The target is a DUF2284 domain-containing protein from the TACK group.

Target sequence: MAKKLKNHLLNKTDLVNLNLKWLAVLKSLTKFATELGATDARIISTNDVIVEHRVVLKCKYWCSQYGINRSCPPRVPSVEEFRSILKEYEYVMAIIFKSSAEVSANATDLLTCREALGVHKEMKELENFYKIWEEDKRKAHEALLKLEKFAFTKGFPFALGLRAGSCNICPKCDVTKPCVHPEMLRFSPESVGINLIKTLKNARMSLNVPISKLGEKPNIVMMLLIT

Starting minibinder sequence: MKKKLTEEQDDLFMDLLAGRSGSYRNEGLEKIKNIDFDEYFKKNLTPEEFEAYKEAKKKVKETDDLLDALEILNKFVLEVLQRYEQ

Here is the predicted structure of the unmutated complex.
Amino acid sequence: MAKKLKNHLLNKTDLVNLNLKWLAVLKSLTKFATELGATDARIISTNDVIVEHRVVLKCKYWCSQYGINRSCPPRVPSVEEFRSILKEYEYVMAIIFKSSAEVSANATDLLTCREALGVHKEMKELENFYKIWEEDKRKAHEALLKLEKFAFTKGFPFALGLRAGSCNICPKCDVTKPCVHPEMLRFSPESVGINLIKTLKNARMSLNVPISKLGEKPNIVMMLLIT
Amino acid sequence: MKKKLTEEQDDLFMDLLAGRSGSYRNEGLEKIKNIDFDEYFKKNLTPEEFEAYKEAKKKVKETDDLLDALEILNKFVLEVLQRYEQ
């Protein structure tokens, strides 16, 4: 393959300069993510994205959205389908936003327990937290779609954003009818088996899960499949 | 008068630079993954070029950022190639 490229196109100096220009374009994507409000954004190789079947267990046995949200299993690519899709990409961006959702000391303990135990029960003490959290995820999703469009304008027509959490654009997802916002419909990294803990560790990015300190802002984690 | 790359140098630099395409990058990475680059470059670079290699290697180890690492490697290759006929 490398010899075929040499024979058709470029001397090595031209190829190096093309690589450097292309790297600058990729760096402009992380810069734009930061301008959109990301507290951290890094491009990594798809080889550093860890995909595991066990990740989807939380969707099936813990999440109330399973089967009833268009952005959730089983309505998204299976883990094996996503592994195949991921092989067609080389670079992805891991993106962290901070939510402004904060909890009292008592509610922090409840939230920490809920996240650590994977319990998805509605907690009245946490209603205000989840209202802010869901709205912050919608705002981050808007930023993700802008970043996706920016990547397209930079020559990446297959760029696709993976949102934080299940789709919350509509008050209720009606899976019996066509999506009314298909251009905004995205699924999450976890919904297709991405182990975000291991993946962000490979990206050398900090992730606080569970929330361990009073006043600490929770992470909104998204990804952009680039090219 | 600039030197000419040996066929071995030419092939190695092509494989290192092929990382721009997913298909070509993966093939290039497979070819080079078992190369002892310290030994190879010590034998095949001038002392001045080998010092540039060691500096690039140090900078790559010091960064956590993939794009910065790739930039450092491309700049090292460019520095070496500027001494050779293309």

All structures and outcomes described here come from computation, not from experiment.

The first step changes binder aspartate 64 to tyrosine and glutamate 71 to aspartate. Asp64, in a loop, forms a salt bridge with target Arg204, and Glu71, in helix 5, forms one with target Lys27. Carrying both edits, the binder is predicted to bind far worse than the starting design, which remains the template for further edits. No reliable bound arrangement emerges. Removing one charge and shortening the reach of the other may disrupt both bridges.

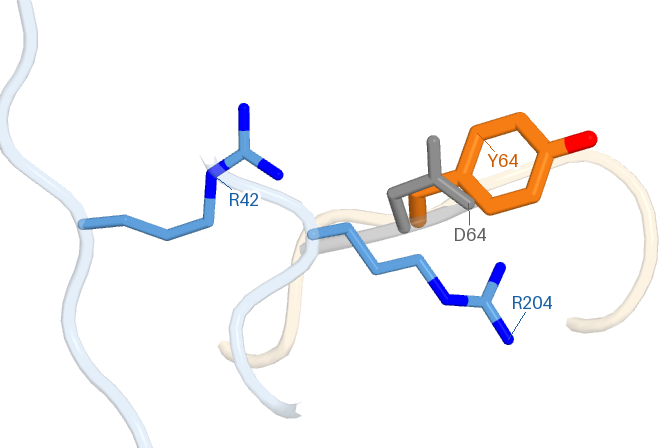
Binder aspartate 64 to tyrosine, with the old side chain in gray, the new one in orange, and target Arg42 and Arg204 in blue. These views use one predicted model apiece and draw its polar contacts as dashes; the text goes by what most predictions agree on, which may be fewer bonds.

Step 2 changes aspartate 15 to leucine, arginine 25 to histidine and asparagine 26 to leucine. Asp15 in helix 1 has no lasting contact, loop residue Arg25 bonds to target Glu90 and Tyr91, and Asn26 in helix 2 grazes target Asn47. When these edits enter the binder, predicted affinity holds, and the template is kept. None of the new residues engages the target, suggesting that the arginine's bonds bring little net benefit.

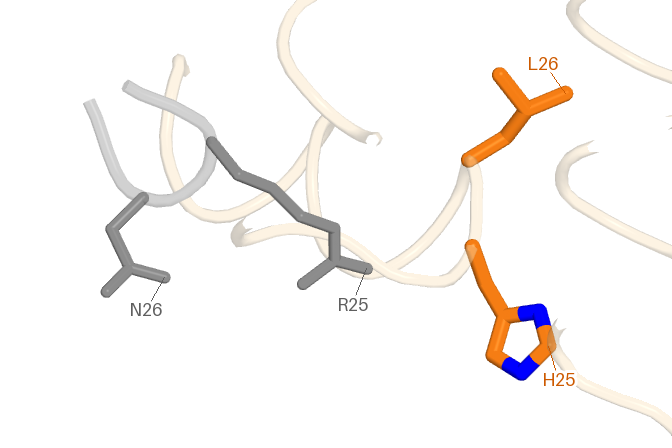
Arginine 25 to histidine and asparagine 26 to leucine, with the old binder laid onto the new pose.

Step 3 changes only aspartate 64 to serine, replacing the acid paired with target Arg204. The model indicates impaired binding, and the edit is dropped. Ser64 still lies against target Arg204 and hydrogen-bonds to target Arg42, but a neutral hydroxyl probably substitutes poorly for a negative charge beside two arginines.

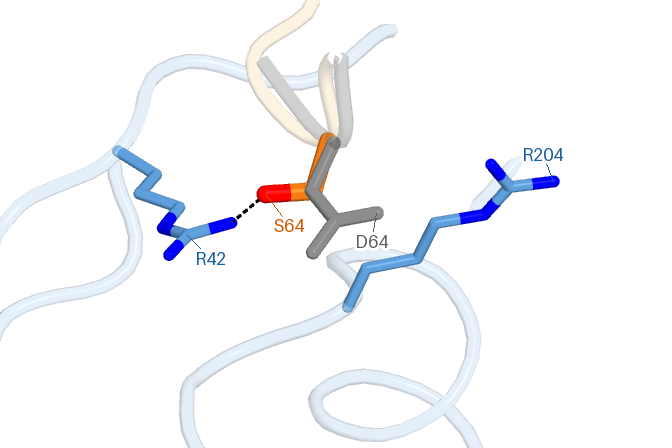
Aspartate 64 to serine, with target Arg42 and Arg204.

Step 4 changes aspartate 15 to proline, asparagine 74 to glutamate and leucine 81 to isoleucine. Asp15 has no steady partner; in helix 5, Asn74 contacts target Asn19 and Leu20, and Leu81 meets target Lys12. In this variant, the modelled interaction is weakened, so the template stands. The new residues keep the same partners, leaving the loss unexplained by contacts. Proline may distort helix 1, or a charge may be unwelcome beside target Leu20.

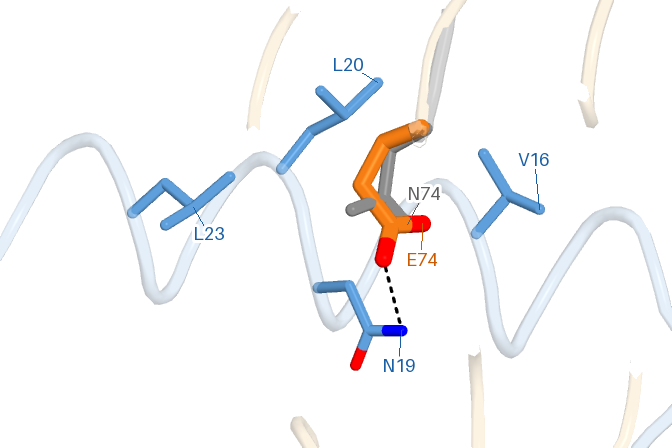
Asparagine 74 to glutamate, with target Val16, Asn19, Leu20 and Leu23.

Step 5 changes leucine 17 to glutamate and glycine 19 to glutamate in helix 1. Leu17 rests against target Lys12, Leu15 and Val16 and makes a backbone hydrogen bond to target Asn19; Gly19 has no lasting contact. Carrying these edits, the binder is expected to bind worse than the template. The pose shifts, Glu17 retains only target Leu15, and Glu19 finds no partner. A carboxylate likely suits this nonpolar patch poorly.

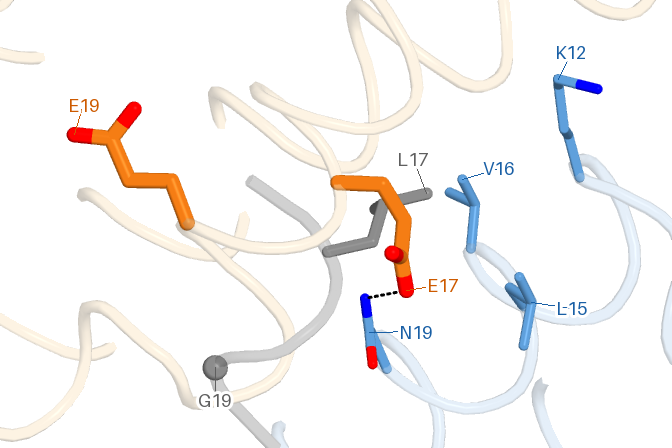
Leucine 17 and glycine 19 to glutamate, with target Lys12, Leu15, Val16 and Asn19.

Step 6 changes arginine 25 to glycine, at the loop position that forms a salt bridge with target Glu90 and a hydrogen bond with target Tyr91. When glycine goes in, predicted affinity rises, and the variant becomes the template. Gly25 only brushes target Glu90, but the binder repositions: its Asn26 gains backbone hydrogen bonds to target Ser45 and Asn47, and its Glu30 pairs with target Arg204. Since the histidine variant brought no gain, glycine's backbone freedom may matter more than the removal of arginine.

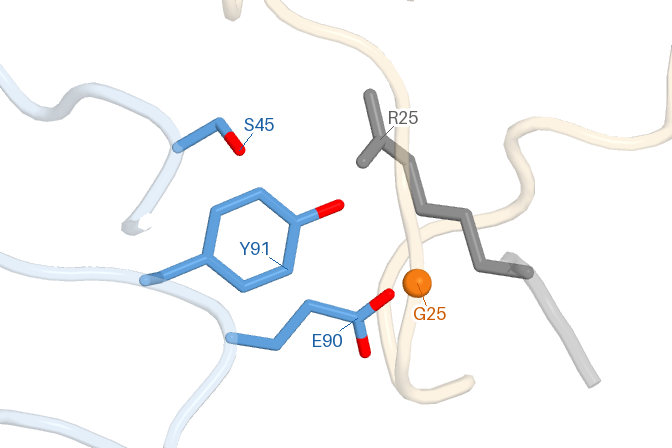
Arginine 25 to glycine, with target Ser45, Glu90 and Tyr91.

Step 7 changes leucine 17 to valine, arginine 20 to phenylalanine and isoleucine 35 to glycine. In helix 1, Leu17 now touches target Leu15 and Val16, and Arg20 touches target Leu15 and Asn19; loop residue Ile35 has no steady contact. The model reports improved binding, and all three edits join the template. Val17 keeps both partners and adds a backbone hydrogen bond to target Asn19, which Phe20 merely skims; Gly35 stays unengaged. Binder Phe13 gains target Lys12, binder Leu66 loses target Ser45, and binder Asn26 switches its bonds to target Asp48. The gain may reflect this resettling, and no single edit can be credited.

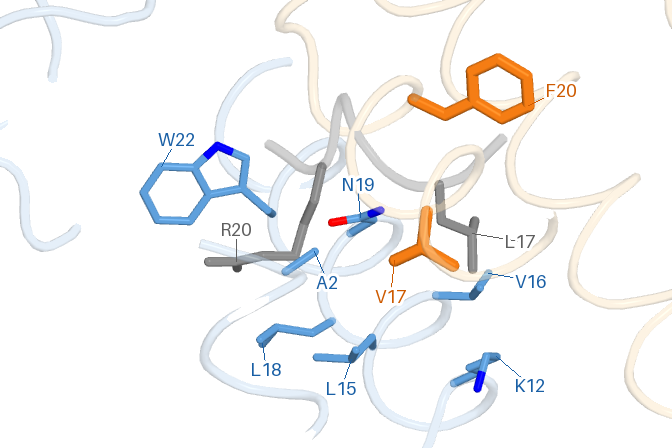
Leucine 17 to valine and arginine 20 to phenylalanine, with target residues including Leu15, Val16, Asn19 and Trp22.

Step 8 changes serine 21 to threonine in helix 1 and valine 77 to leucine in helix 5. Ser21 makes a backbone hydrogen bond to target Tyr91, and Val77 sits against target Val16. In this variant, the computed interaction is strengthened, and both edits are carried forward. Both contacts persist and Thr21 also reaches target Lys3, although binder Leu5 leaves target Lys12. Either larger side chain could fill the interface more snugly.

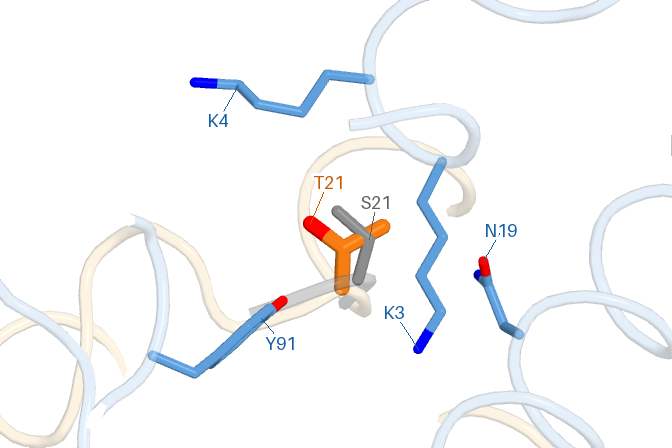
Serine 21 to threonine, with target Lys3, Lys4, Asn19 and Tyr91.

Step 9 changes leucine 78 to glycine, at another helix 5 position touching target Val16. Carrying glycine, the binder is predicted to bind like the template, which is retained. Gly78 scarcely reaches target Val16, and binder Asn74 loses that contact. The leucine appears dispensable, perhaps because binder Leu77 covers the same valine.

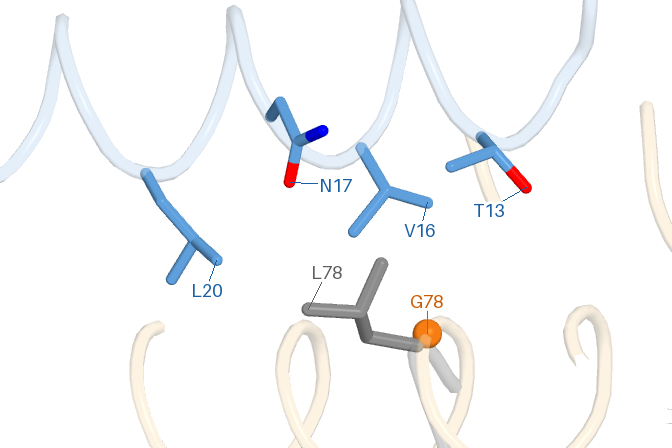
Leucine 78 to glycine, with target Thr13, Val16, Asn17 and Leu20.

Step 10 changes phenylalanine 20 to tyrosine, tyrosine 24 to isoleucine and leucine 67 to isoleucine. Phe20 grazes target Asn19, loop residue Tyr24 grazes target Ser45 and Asn47, and Leu67 in helix 5 nestles against target Leu26, Lys27 and Ile43. When these edits are introduced, predicted affinity falls sharply, and none is kept. Tyr20 still skims its partner, Ile24 loses contact, and Ile67 adds target Leu23. Binder Ser23, Asn26 and Glu30 lose bonds to target Asn47, Asp48 and Arg204, respectively, so a disturbed polar network is a plausible cause.

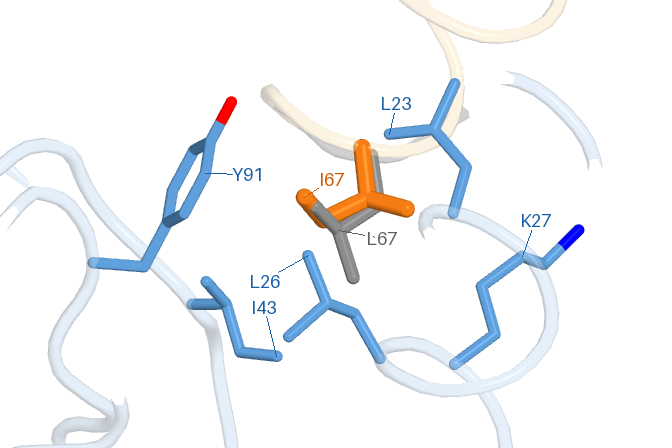
Leucine 67 to isoleucine, with target Leu23, Leu26, Lys27, Ile43 and Tyr91.

Step 11 makes the edit leucine 67 to isoleucine alone, at the contact with target Leu26, Lys27 and Ile43. The model shows essentially unaltered binding, and the template stays. Ile67 trades target Leu26 for Leu23, so this hydrophobic patch seems to accept either isomer. The previous loss therefore probably involves the edits at binder position 20, 24 or both.

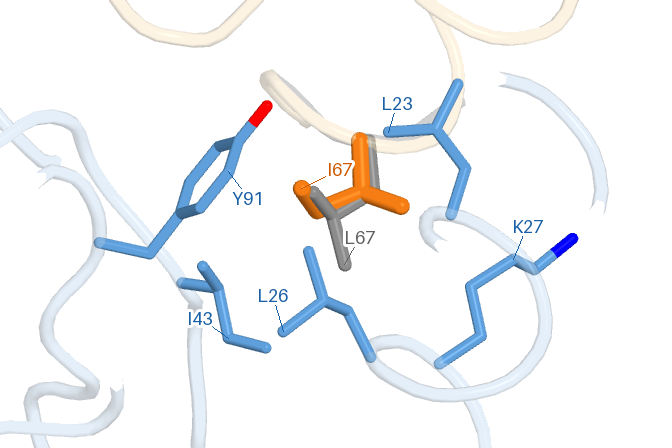
Leucine 67 to isoleucine alone, with target Leu23, Leu26, Lys27, Ile43 and Tyr91.

Step 12 changes alanine 18 to leucine, leucine 67 to arginine and leucine 77 to arginine. Ala18 in helix 1 has no steady partner, Leu67 occupies the patch just described, and Leu77 covers target Val16. In this variant, the predicted interaction is greatly weakened, and the edits are discarded. The binder cannot be placed with confidence. The arginines probably bring charge onto hydrophobic surfaces, with Arg67 also near the like charge of target Lys27.

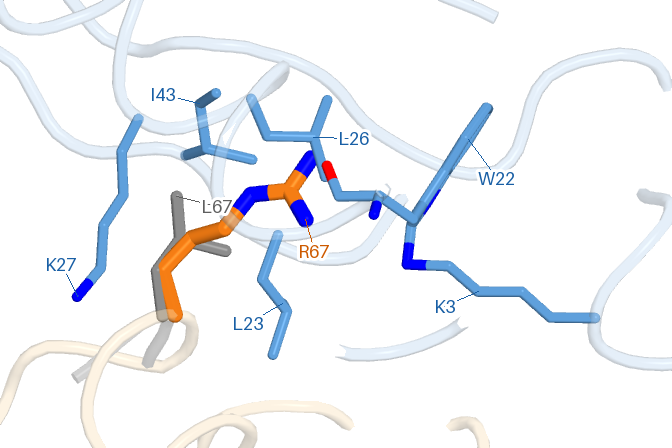
Leucine 67 to arginine, laid onto the earlier design's pose, with target residues including Leu23, Leu26, Lys27 and Ile43.

Step 13 changes valine 17 to isoleucine. Val17 touches target Leu15 and makes a backbone hydrogen bond to target Asn19. Carrying isoleucine, the binder is expected to bind much like the template, which keeps valine. Ile17 adds target Lys12 and Val16, and binder Leu5 regains target Lys12. These extra contacts bring no evident benefit, suggesting that valine already supplies enough nonpolar surface.

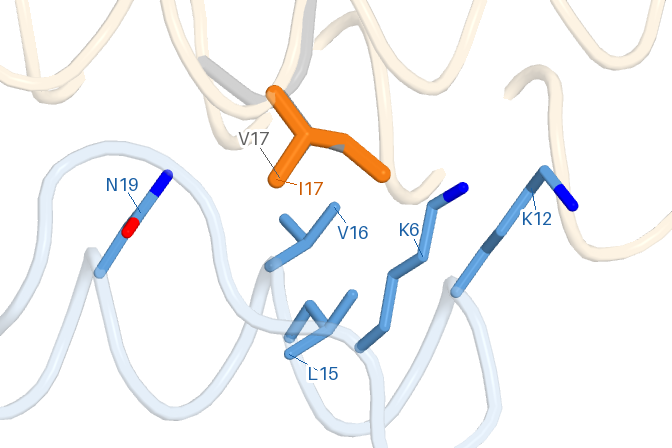
Valine 17 to isoleucine, with target Lys6, Lys12, Leu15, Val16 and Asn19.

Step 14 changes glutamate 27 to glutamine in helix 2 and leucine 66 to glutamine in helix 5. Glu27 lightly touches target Asp48, and Leu66 rests on target Ile44. When both glutamines go in, computed affinity holds, and the template is unchanged. Both contacts remain, and Gln66 adds hydrogen bonds to target Asp48 and the backbone of target Ser45. Binder Gly22 gains backbone bonds, taking over target Tyr91 from binder Thr21. The new bonds may just offset the cost of drawing polar groups out of water.

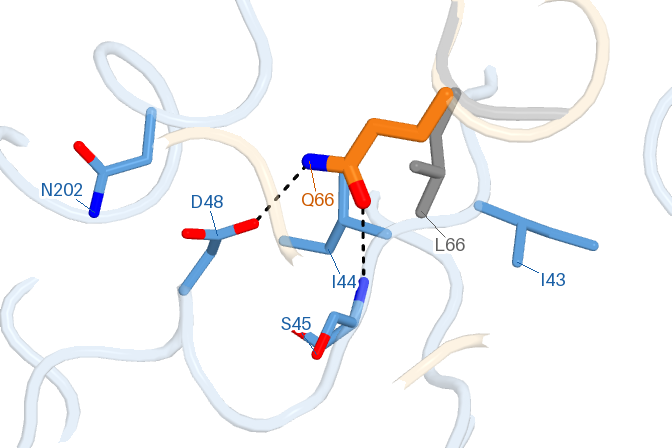
Leucine 66 to glutamine, with target Ile43, Ile44, Ser45, Asp48 and Asn202.

Step 15 changes aspartate 68 to serine, leucine 70 to valine and glutamate 71 to lysine, all in helix 5. Both acids form salt bridges with target Lys27, and Leu70 meets target Leu23. The model points to severely impaired binding, so the template stands. Ser68 has no lasting contact, Val70 keeps its partner, and Lys71 only brushes target Leu20 and Leu23. Losing both bridges is the likeliest cause, although the smaller valine may contribute.

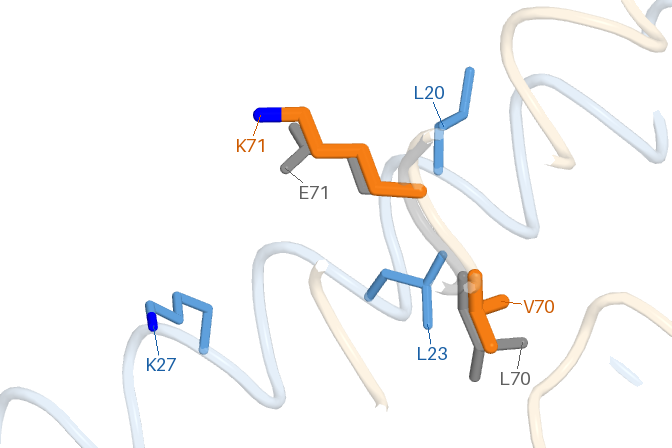
Glutamate 71 to lysine and leucine 70 to valine, with target Leu20, Leu23 and Lys27.

Step 16 changes glutamate 30 to leucine, leucine 70 to phenylalanine and leucine 78 to valine. Glu30 in helix 2 pairs with target Arg204, while the leucines touch target Leu23 and Val16, respectively. In this variant, the modelled interaction is weakened, and the edits are dropped. Phe70 and Val78 keep those partners, but Leu30 has none. The missing salt bridge may explain the loss, though crowding by the phenylalanine cannot be excluded.

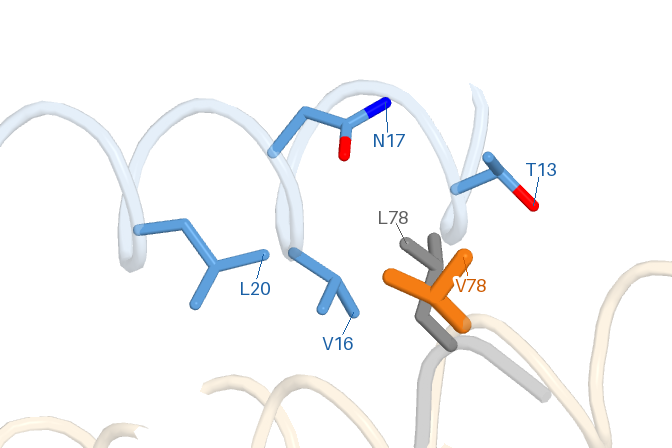
Leucine 78 to valine, with target Thr13, Val16, Asn17 and Leu20.

Step 17 changes aspartate 10 to leucine, valine 17 to leucine and asparagine 74 to glutamate. Asp10 in helix 1 forms a salt bridge with target Lys12, Val17 contacts target Leu15 and Asn19, and Asn74 contacts target Val16, Asn19 and Leu20. When these edits are made, predicted affinity falls steeply, and the template is kept. Leu10 lies along target His8, Leu9 and Lys12 without the bridge, Leu17 only grazes the target, and Glu74 loses target Val16. Binder Phe13 also leaves target Lys12. Lost charge pairing and looser packing may both matter; Glu74 has now appeared in two weaker variants, though never alone.

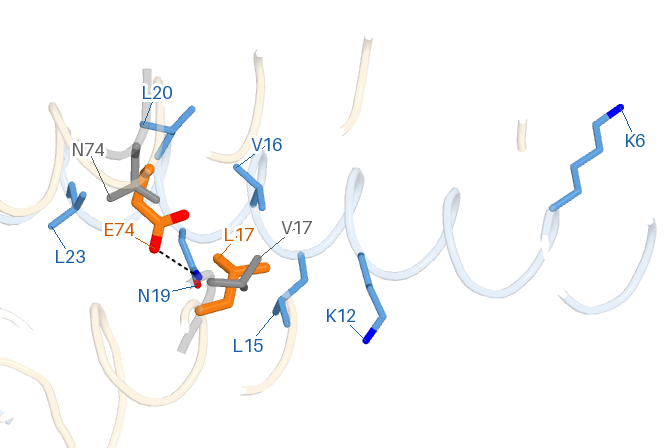
Asparagine 74 to glutamate and valine 17 to leucine, with target residues including Leu15, Val16, Asn19 and Leu20.

Step 18 changes leucine 78 to alanine and glutamine 86 to tyrosine. Leu78 touches target Val16, while the C-terminal Gln86 rests on target Asn11 and hydrogen-bonds to target Lys12 and Thr13. Carrying this pair, the binder is predicted to bind far worse than the template. Tyr86 keeps only target Asn11, Ala78 hardly reaches target Val16, and binder Asn74 loses that valine. Because glycine was tolerated at position 78, the lost glutamine hydrogen bonds are the more probable cause.

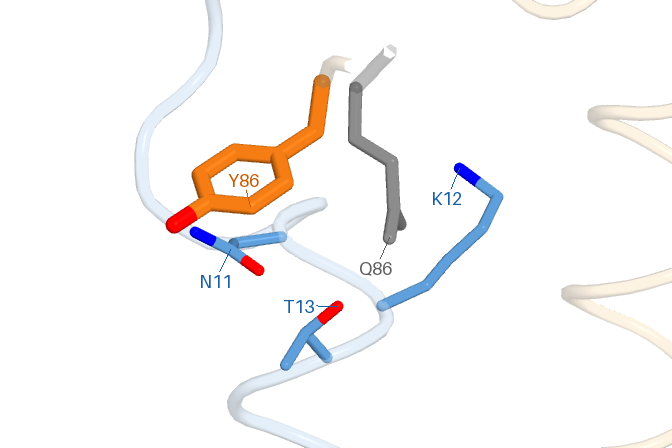
Glutamine 86 to tyrosine, with target Asn11, Lys12 and Thr13.

The best design is the template from step 8, which has a confidently modelled interface and is predicted to bind far better than the start. It carries leucine 17 to valine, arginine 20 to phenylalanine, serine 21 to threonine, arginine 25 to glycine, isoleucine 35 to glycine and valine 77 to leucine.

Final sequence: MKKKLTEEQDDLFMDLVAGFTGSYGNEGLEKIKNGDFDEYFKKNLTPEEFEAYKEAKKKVKETDDLLDALEILNKFLLEVLQRYEQ

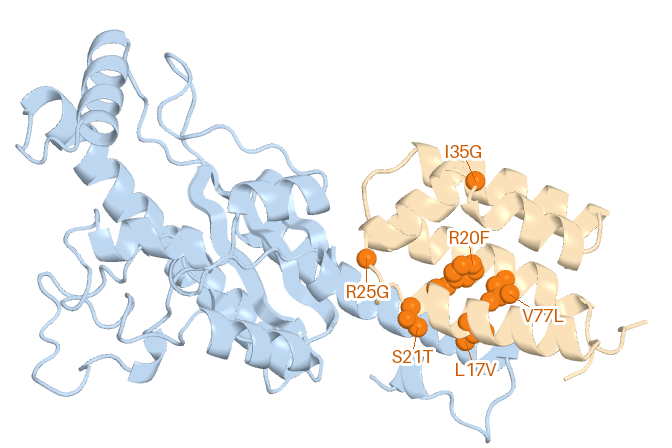
The final complex, with the target in pale blue, the binder in pale orange, and side chains that differ from the start as orange spheres.

The predictions favor a binder that lays nonpolar side chains from helices 1 and 5 over target Leu15, Val16, Leu23, Leu26 and Ile43. Valine or isoleucine suits binder position 17, and leucine or isoleucine suits 67, alongside Met14, Leu70 and Leu77. Binder position 78 tolerates glycine, and 66 appears to accept glutamine.

Around this core, they favor acids facing the target's basic residues: binder Asp10 at target Lys12, binder Asp68 and Glu71 at target Lys27, and binder Glu30 and Asp64 near target Arg204. They also favor glycine at binder position 25, beside the hydrogen-bonding Ser23 and Asn26, and neutral amides at 74 and 86, which bond to target Asn19 and Thr13, respectively. They argue against placing charge at binder positions 17, 67, 74 or 77, removing the peripheral acids, disturbing the loop around Tyr24, or giving up the hydrogen bonds of Gln86. Most of these cautions come from combined edits, so the share of each position remains uncertain.